The target is photosystem I reaction center subunit IV from Prochlorococcus marinus: MAIARGDFVRIKRPESYWYNEIGKVASIDKTGIKYNCTVRFDKCNYAGISGTAEGATTNMFAESELEKA

The starting binder is a 125-residue nanobody: EVQLLESGGGEVQPGGSLRLSCAASGFTFSINMMSWYRQAPGKQREWVSTIKSDGAIRYAESVKGRFTISRDNAKNTLYLQMSSLRAEDTAVYYCAKHSLLPYGSGGPYREEFYWGQGTLVTVKP

The site consists mostly of target loops, around Arg13 to Tyr19 and Tyr46 to Ile49, beside a strand carrying Asn59 and Met60. The binder meets it chiefly through CDR3, its third binding loop. Numbering is sequential along each chain and follows no antibody scheme.

All structures and binding effects here are computed, not measured. Each candidate is built on, and compared with, the best design so far, called the template.

## Candidate 1

R58V/S99L/L101M/F113R alters CDR2 and CDR3. In the template, binder Arg58 rests against target Tyr19, Ser99 makes a backbone hydrogen bond to Tyr46, Leu101 grazes Ile49, and Phe113 lies against Glu15.

Introducing these substitutions lowers predicted affinity. The model cannot place this binder reliably, and no single substitution can be blamed.

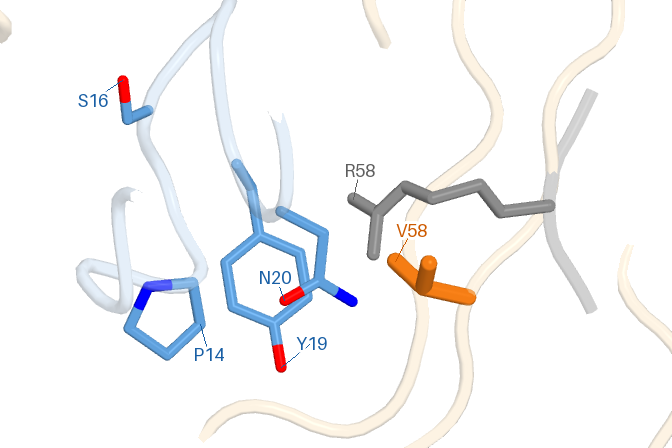
R58V near target Pro14, Ser16 and Tyr19, with the old side chain gray, the new one orange and target residues blue. Dashes in these pictures mark polar contacts in a single prediction; the text follows the consensus of the predictions, so the two can differ.

## Candidate 2

In D54T/S99R/L100V/P108N, the binder gives up Leu100, which nestles against target Trp18, Tyr46 and Ile49. Binder Asp54 brushes Asn45, Ser99 bonds to Tyr46, and Pro108 contacts Met60.

The set is predicted to weaken binding, and no dependable pose emerges. The shorter valine may fill the hydrophobic patch less well, though its effect is not isolated.

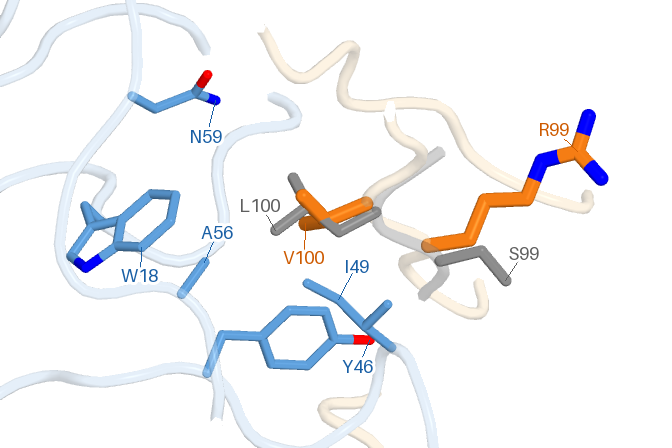
L100V and S99R near target Trp18, Tyr46 and Ile49.

## Candidate 3

F113K replaces the CDR3 ring lying against target Glu15 with a flexible, positive side chain.

Per the model, binding moves downward. The new contacts are uncertain, but offering an opposite charge to Glu15 is apparently not enough, and a long cation may fit poorly here.

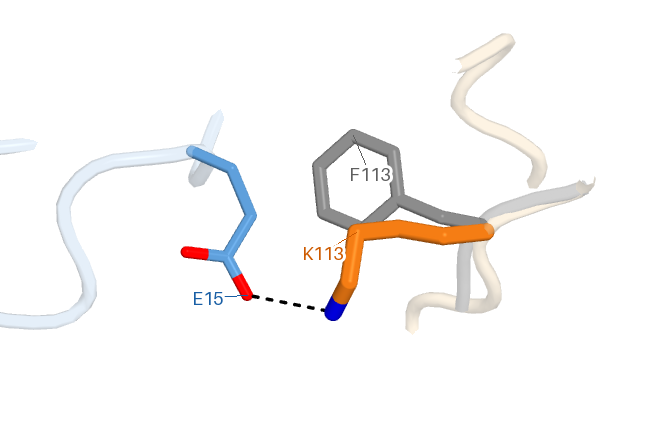
F113K and target Glu15, with the old binder laid onto the new pose.

## Candidate 4

D54N removes the charge from a CDR2 residue that only skims target Asn45.

Introducing it leaves predicted affinity about the same, and the template stays. The charge may matter little, although the lack of a trustworthy pose makes that reading tentative.

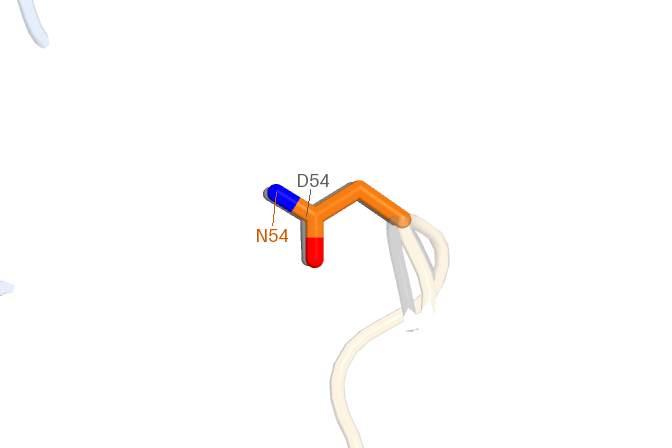
D54N, with the old binder overlaid on the new pose and no target residue close enough to draw.

## Candidate 5

E111L puts a hydrophobic side chain into CDR3. Binder Glu111 forms a salt bridge with target Arg13, hydrogen-bonds to Ser16 and the Tyr17 backbone, and sits against Ser16 and Trp18.

This substitution weakens modelled binding and leaves the pose unresolved. Leucine cannot reproduce a carboxylate's polar bonds, which probably explains the loss.

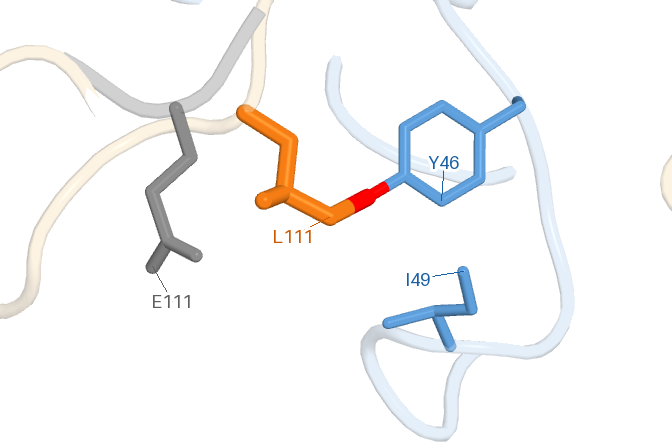
E111L with target Tyr46 and Ile49, the old binder superimposed on the new pose.

## Candidate 6

H98L/P102V/Y109N/E111Y lies wholly in CDR3. Binder His98 contacts and hydrogen-bonds to target Tyr46, Pro102 grazes Ile49, Tyr109 makes a backbone hydrogen bond to Asn59, and Glu111 pairs with Arg13.

Computed binding falls relative to the template, with no reliable placement. Losing the glutamate is a plausible cause, given E111L, but the other substitutions may contribute.

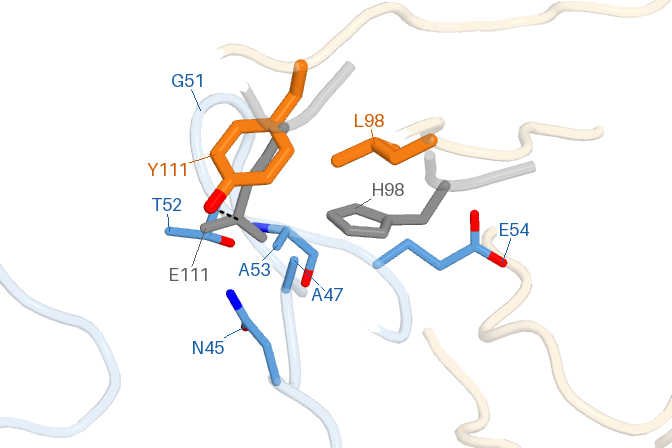
E111Y and H98L with target Asn45, Ala47 and Glu54, the old binder overlaid on the new pose.

## Candidate 7

D54L/H98G/P102I/E111Y again replaces binder His98 and Glu111, the partners of target Tyr46 and Arg13. Binder Asp54 and Pro102 lightly touch Asn45 and Ile49, respectively.

Introducing the set decreases predicted affinity. Its geometry is uncertain, but the result again fits a need for the polar bonds of Glu111.

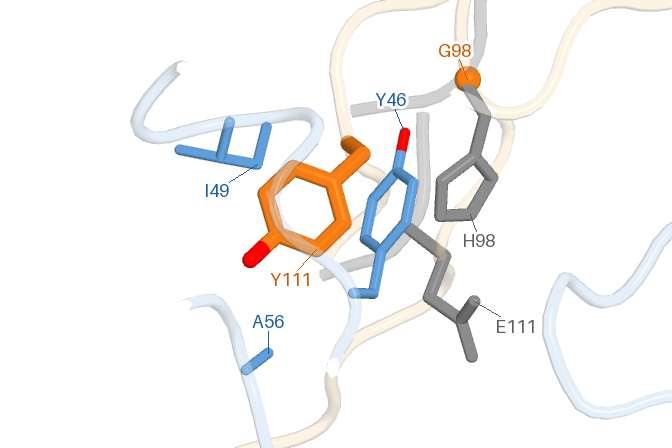
E111Y and H98G with target Tyr46, Ile49 and Ala56, the old binder laid onto the new pose.

## Candidate 8

H98N/P108A/E112Y changes three CDR3 residues: His98 on target Tyr46, Pro108 on target Met60, and Glu112, which has no stable partner.

The combination strengthens predicted binding and becomes the template. Asn98 keeps the backbone hydrogen bond to Tyr46, Ala108 still meets Met60, and Tyr112 finds no lasting contact. Elsewhere, binder Tyr37 reaches target Glu15, while binder Tyr103 settles against Ile33 and hydrogen-bonds to the Lys34 backbone. CDR3 may now seat more favorably, but the credit belongs to the group.

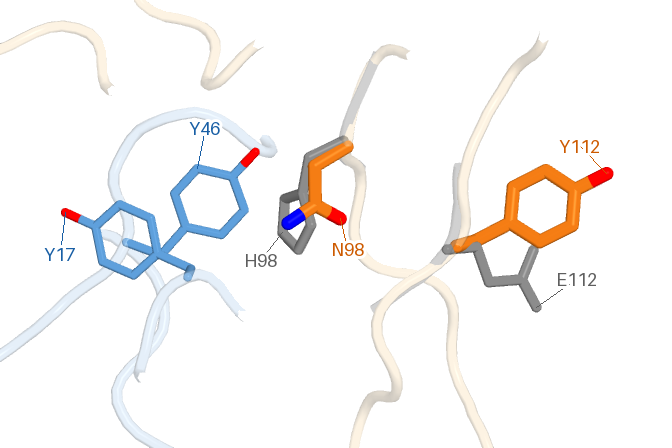
H98N and E112Y with target Tyr17 and Tyr46, the old binder superimposed on the new pose.

## Candidate 9

F29L/S99A/L101I makes modest changes to CDR1 and CDR3. In this template, binder Ser99 only brushes target Tyr46, and Phe29 and Leu101 have no persistent contacts.

Per the model, binding moves neither clearly up nor down, so the template stays. Ala99 and Ile101 graze target Tyr46 and Ile49, respectively. Binder Met33 gains contact with Ser16 and Asn98 a hydrogen bond to Tyr46, while Glu111 loses a backbone bond to Asn59. These changes may cancel.

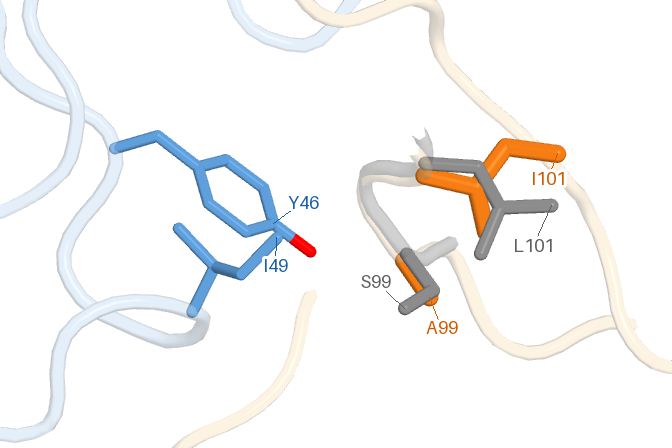
S99A and L101I near target Tyr46 and Ile49.

## Candidate 10

S99W/Y103W/A108Y enlarges three CDR3 side chains. Binder Ser99 skims target Tyr46 and Ala108 contacts Met60. Binder Tyr103 lies against Ile33, Tyr35 and Met60, hydrogen-bonding to the backbones of Lys34 and Tyr35.

Introducing these rings sharply decreases predicted affinity, and no credible pose remains. Crowding and loss of the tyrosine hydroxyl at position 103 are both possible causes.

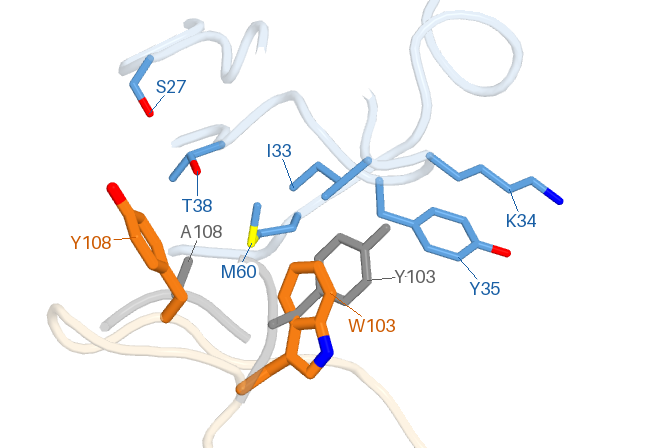
Y103W and A108Y near target Ile33, Lys34, Tyr35 and Met60.

## Candidate 11

N98V/G104M/Y109Q/R110Q also falls within CDR3. Binder Asn98 bonds to target Tyr46, Gly104 grazes Ile33, Tyr109 pairs backbone to backbone with Met60, and Arg110 leans on Tyr35.

The set greatly weakens modelled binding, leaving the binder without a dependable placement. Backbone bonds can survive side-chain changes in principle, so one possibility is an altered loop shape, perhaps from replacing the flexible glycine.

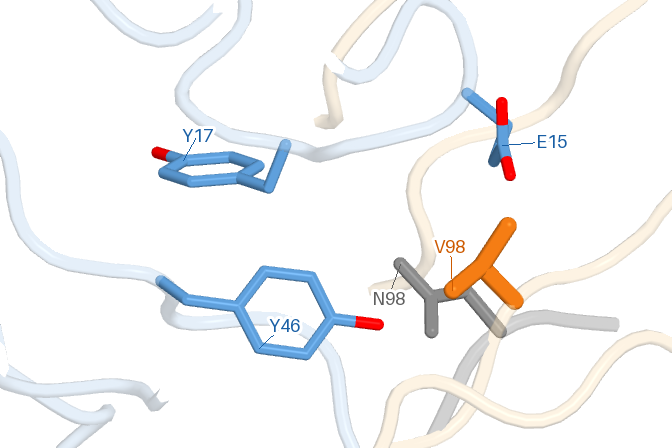
N98V near target Glu15, Tyr17 and Tyr46.

## Candidate 12

A56E/S99G/G106S/F113Y spans CDR2 and CDR3. Binder Ala56 and Gly106 lack steady partners, Ser99 brushes target Tyr46, and Phe113 rests on Glu15.

Computed binding moves downward. Yet Tyr113 adds a hydrogen bond to the Glu15 backbone, Gly99 grazes Ile49, Ser106 grazes Thr38, and binder Ile31, Asn32 and Arg58 gain contacts. The contacts do not explain the decline.

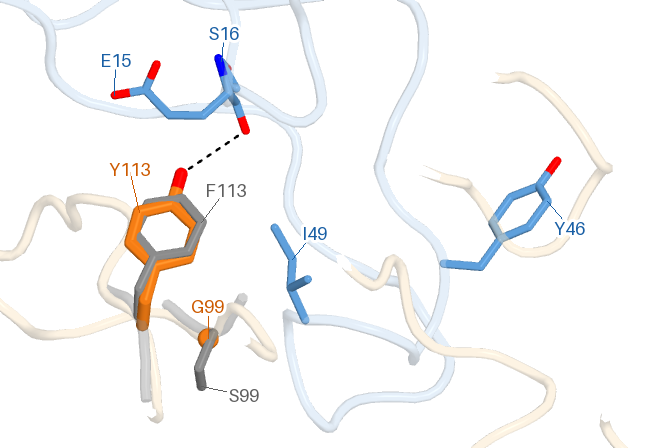
F113Y and S99G near target Glu15, Ser16, Tyr46 and Ile49.

## Candidate 13

F29L/S99A/L101I/G106S repeats candidate 9 with one more CDR3 substitution. Of the replaced residues, only Ser99 has even a light contact, with target Tyr46.

Introducing the set slightly increases predicted affinity, and all four substitutions carry forward. Ala99 makes a backbone hydrogen bond to Tyr46, the other three have no stable contacts, and binder Glu111 again loses its backbone bond to Asn59. G106S alone separates this design from candidate 9, so it may subtly influence loop shape in this setting.

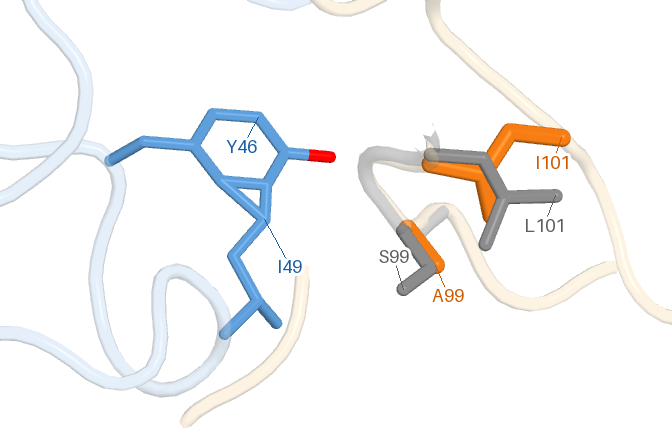
S99A and L101I beside target Tyr46 and Ile49.

## Candidate 14

K52F/Y103I/E111N changes three hydrogen-bonding residues. Binder Lys52, in CDR2, lies against target Tyr17 and bonds to its backbone. Tyr103 holds the target's Ile33 to Tyr35 loop, and Glu111 its Arg13 to Trp18 stretch.

The combination is predicted to weaken binding severely. Phe52 still contacts Tyr17 but lacks the hydrogen bond, Ile103 merely grazes Met60, and Asn111 only brushes Arg13 and Asn59. The binder shifts, gaining contacts along target Tyr46 to Gly48 while its Leu100 leaves Trp18. Removing several polar anchors together probably unseats it.

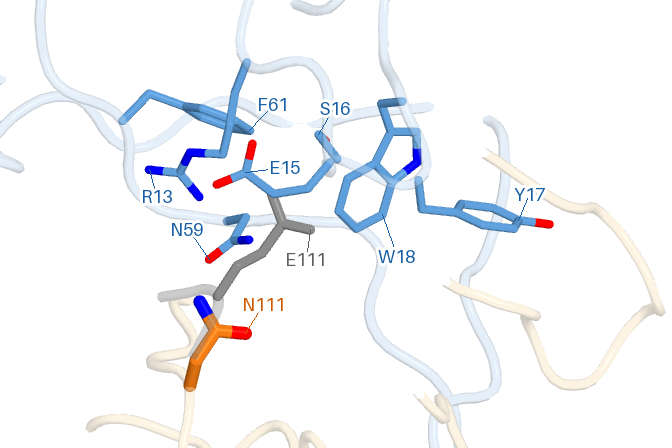
E111N near target Arg13, Ser16, Tyr17, Trp18 and Asn59.

## Candidate 15

F113N exchanges the CDR3 ring resting on target Glu15 for a small, neutral amide.

Per the model, binding moves upward, and the substitution is kept. Asn113 has no lasting target contact. Binder Glu111 now also packs against Tyr17, while Leu100 loses Ile49. Since lysine fares worse here in an earlier template, removing the ring seems insufficient by itself; a compact, uncharged residue may let its neighbors settle.

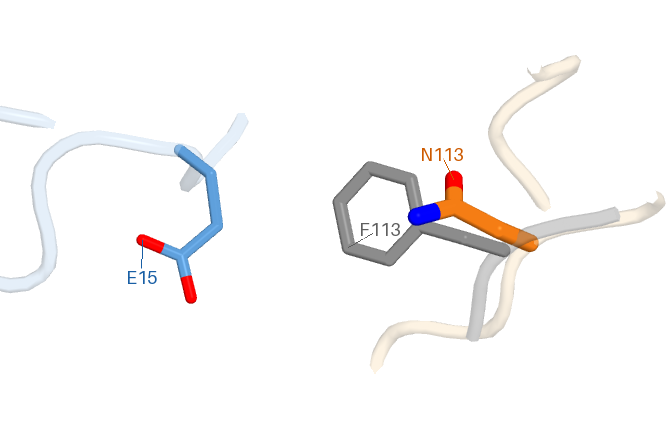
F113N near target Glu15.

## What the predictions favor

The best design overall is candidate 15: EVQLLESGGGEVQPGGSLRLSCAASGFTLSINMMSWYRQAPGKQREWVSTIKSDGAIRYAESVKGRFTISRDNAKNTLYLQMSSLRAEDTAVYYCAKNALIPYGSSGAYREYNYWGQGTLVTVKP

It carries F29L/H98N/S99A/L101I/G106S/P108A/E112Y/F113N. Its predicted binding is far better than that of the starting binder, with moderate confidence in the modelled interface.

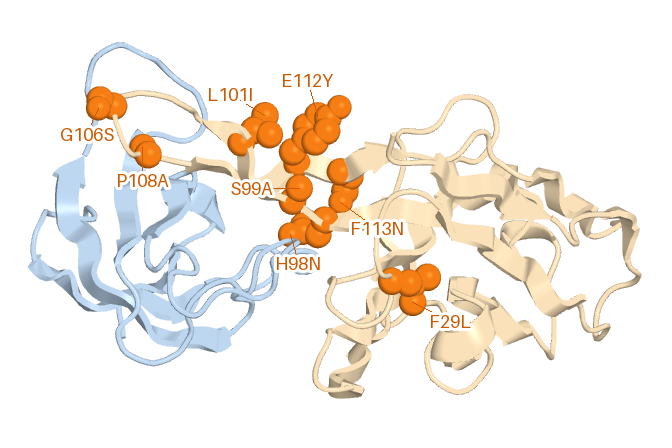
The final complex, with the target pale blue, the binder pale orange and side chains that differ from the start as orange spheres.

The predictions favor an interface carried by CDR3. The clearest preference is for glutamate at binder position 111, facing target Arg13, Ser16 and the Tyr17 backbone. Contacts and grouped substitutions also support tyrosine at 103 against the Ile33 to Tyr35 loop, leucine at 100 against Trp18 and Tyr46, and lysine at 52 against Tyr17.

Around these anchors, the favored binder has compact side chains: asparagine at 98 and alanine at 99 beside target Tyr46, alanine at 108 on Met60, and asparagine at 113. Only the last is tested alone. Binder Tyr109 keeps its backbone pairing with Met60, and Arg110 its contact with Tyr35.

The predictions argue against replacing Glu111, putting a long positive side chain at 113, or enlarging 99, 103 and 108 together. They also caution against adding contacts for their own sake, since a design can gain several and still be predicted to bind less well.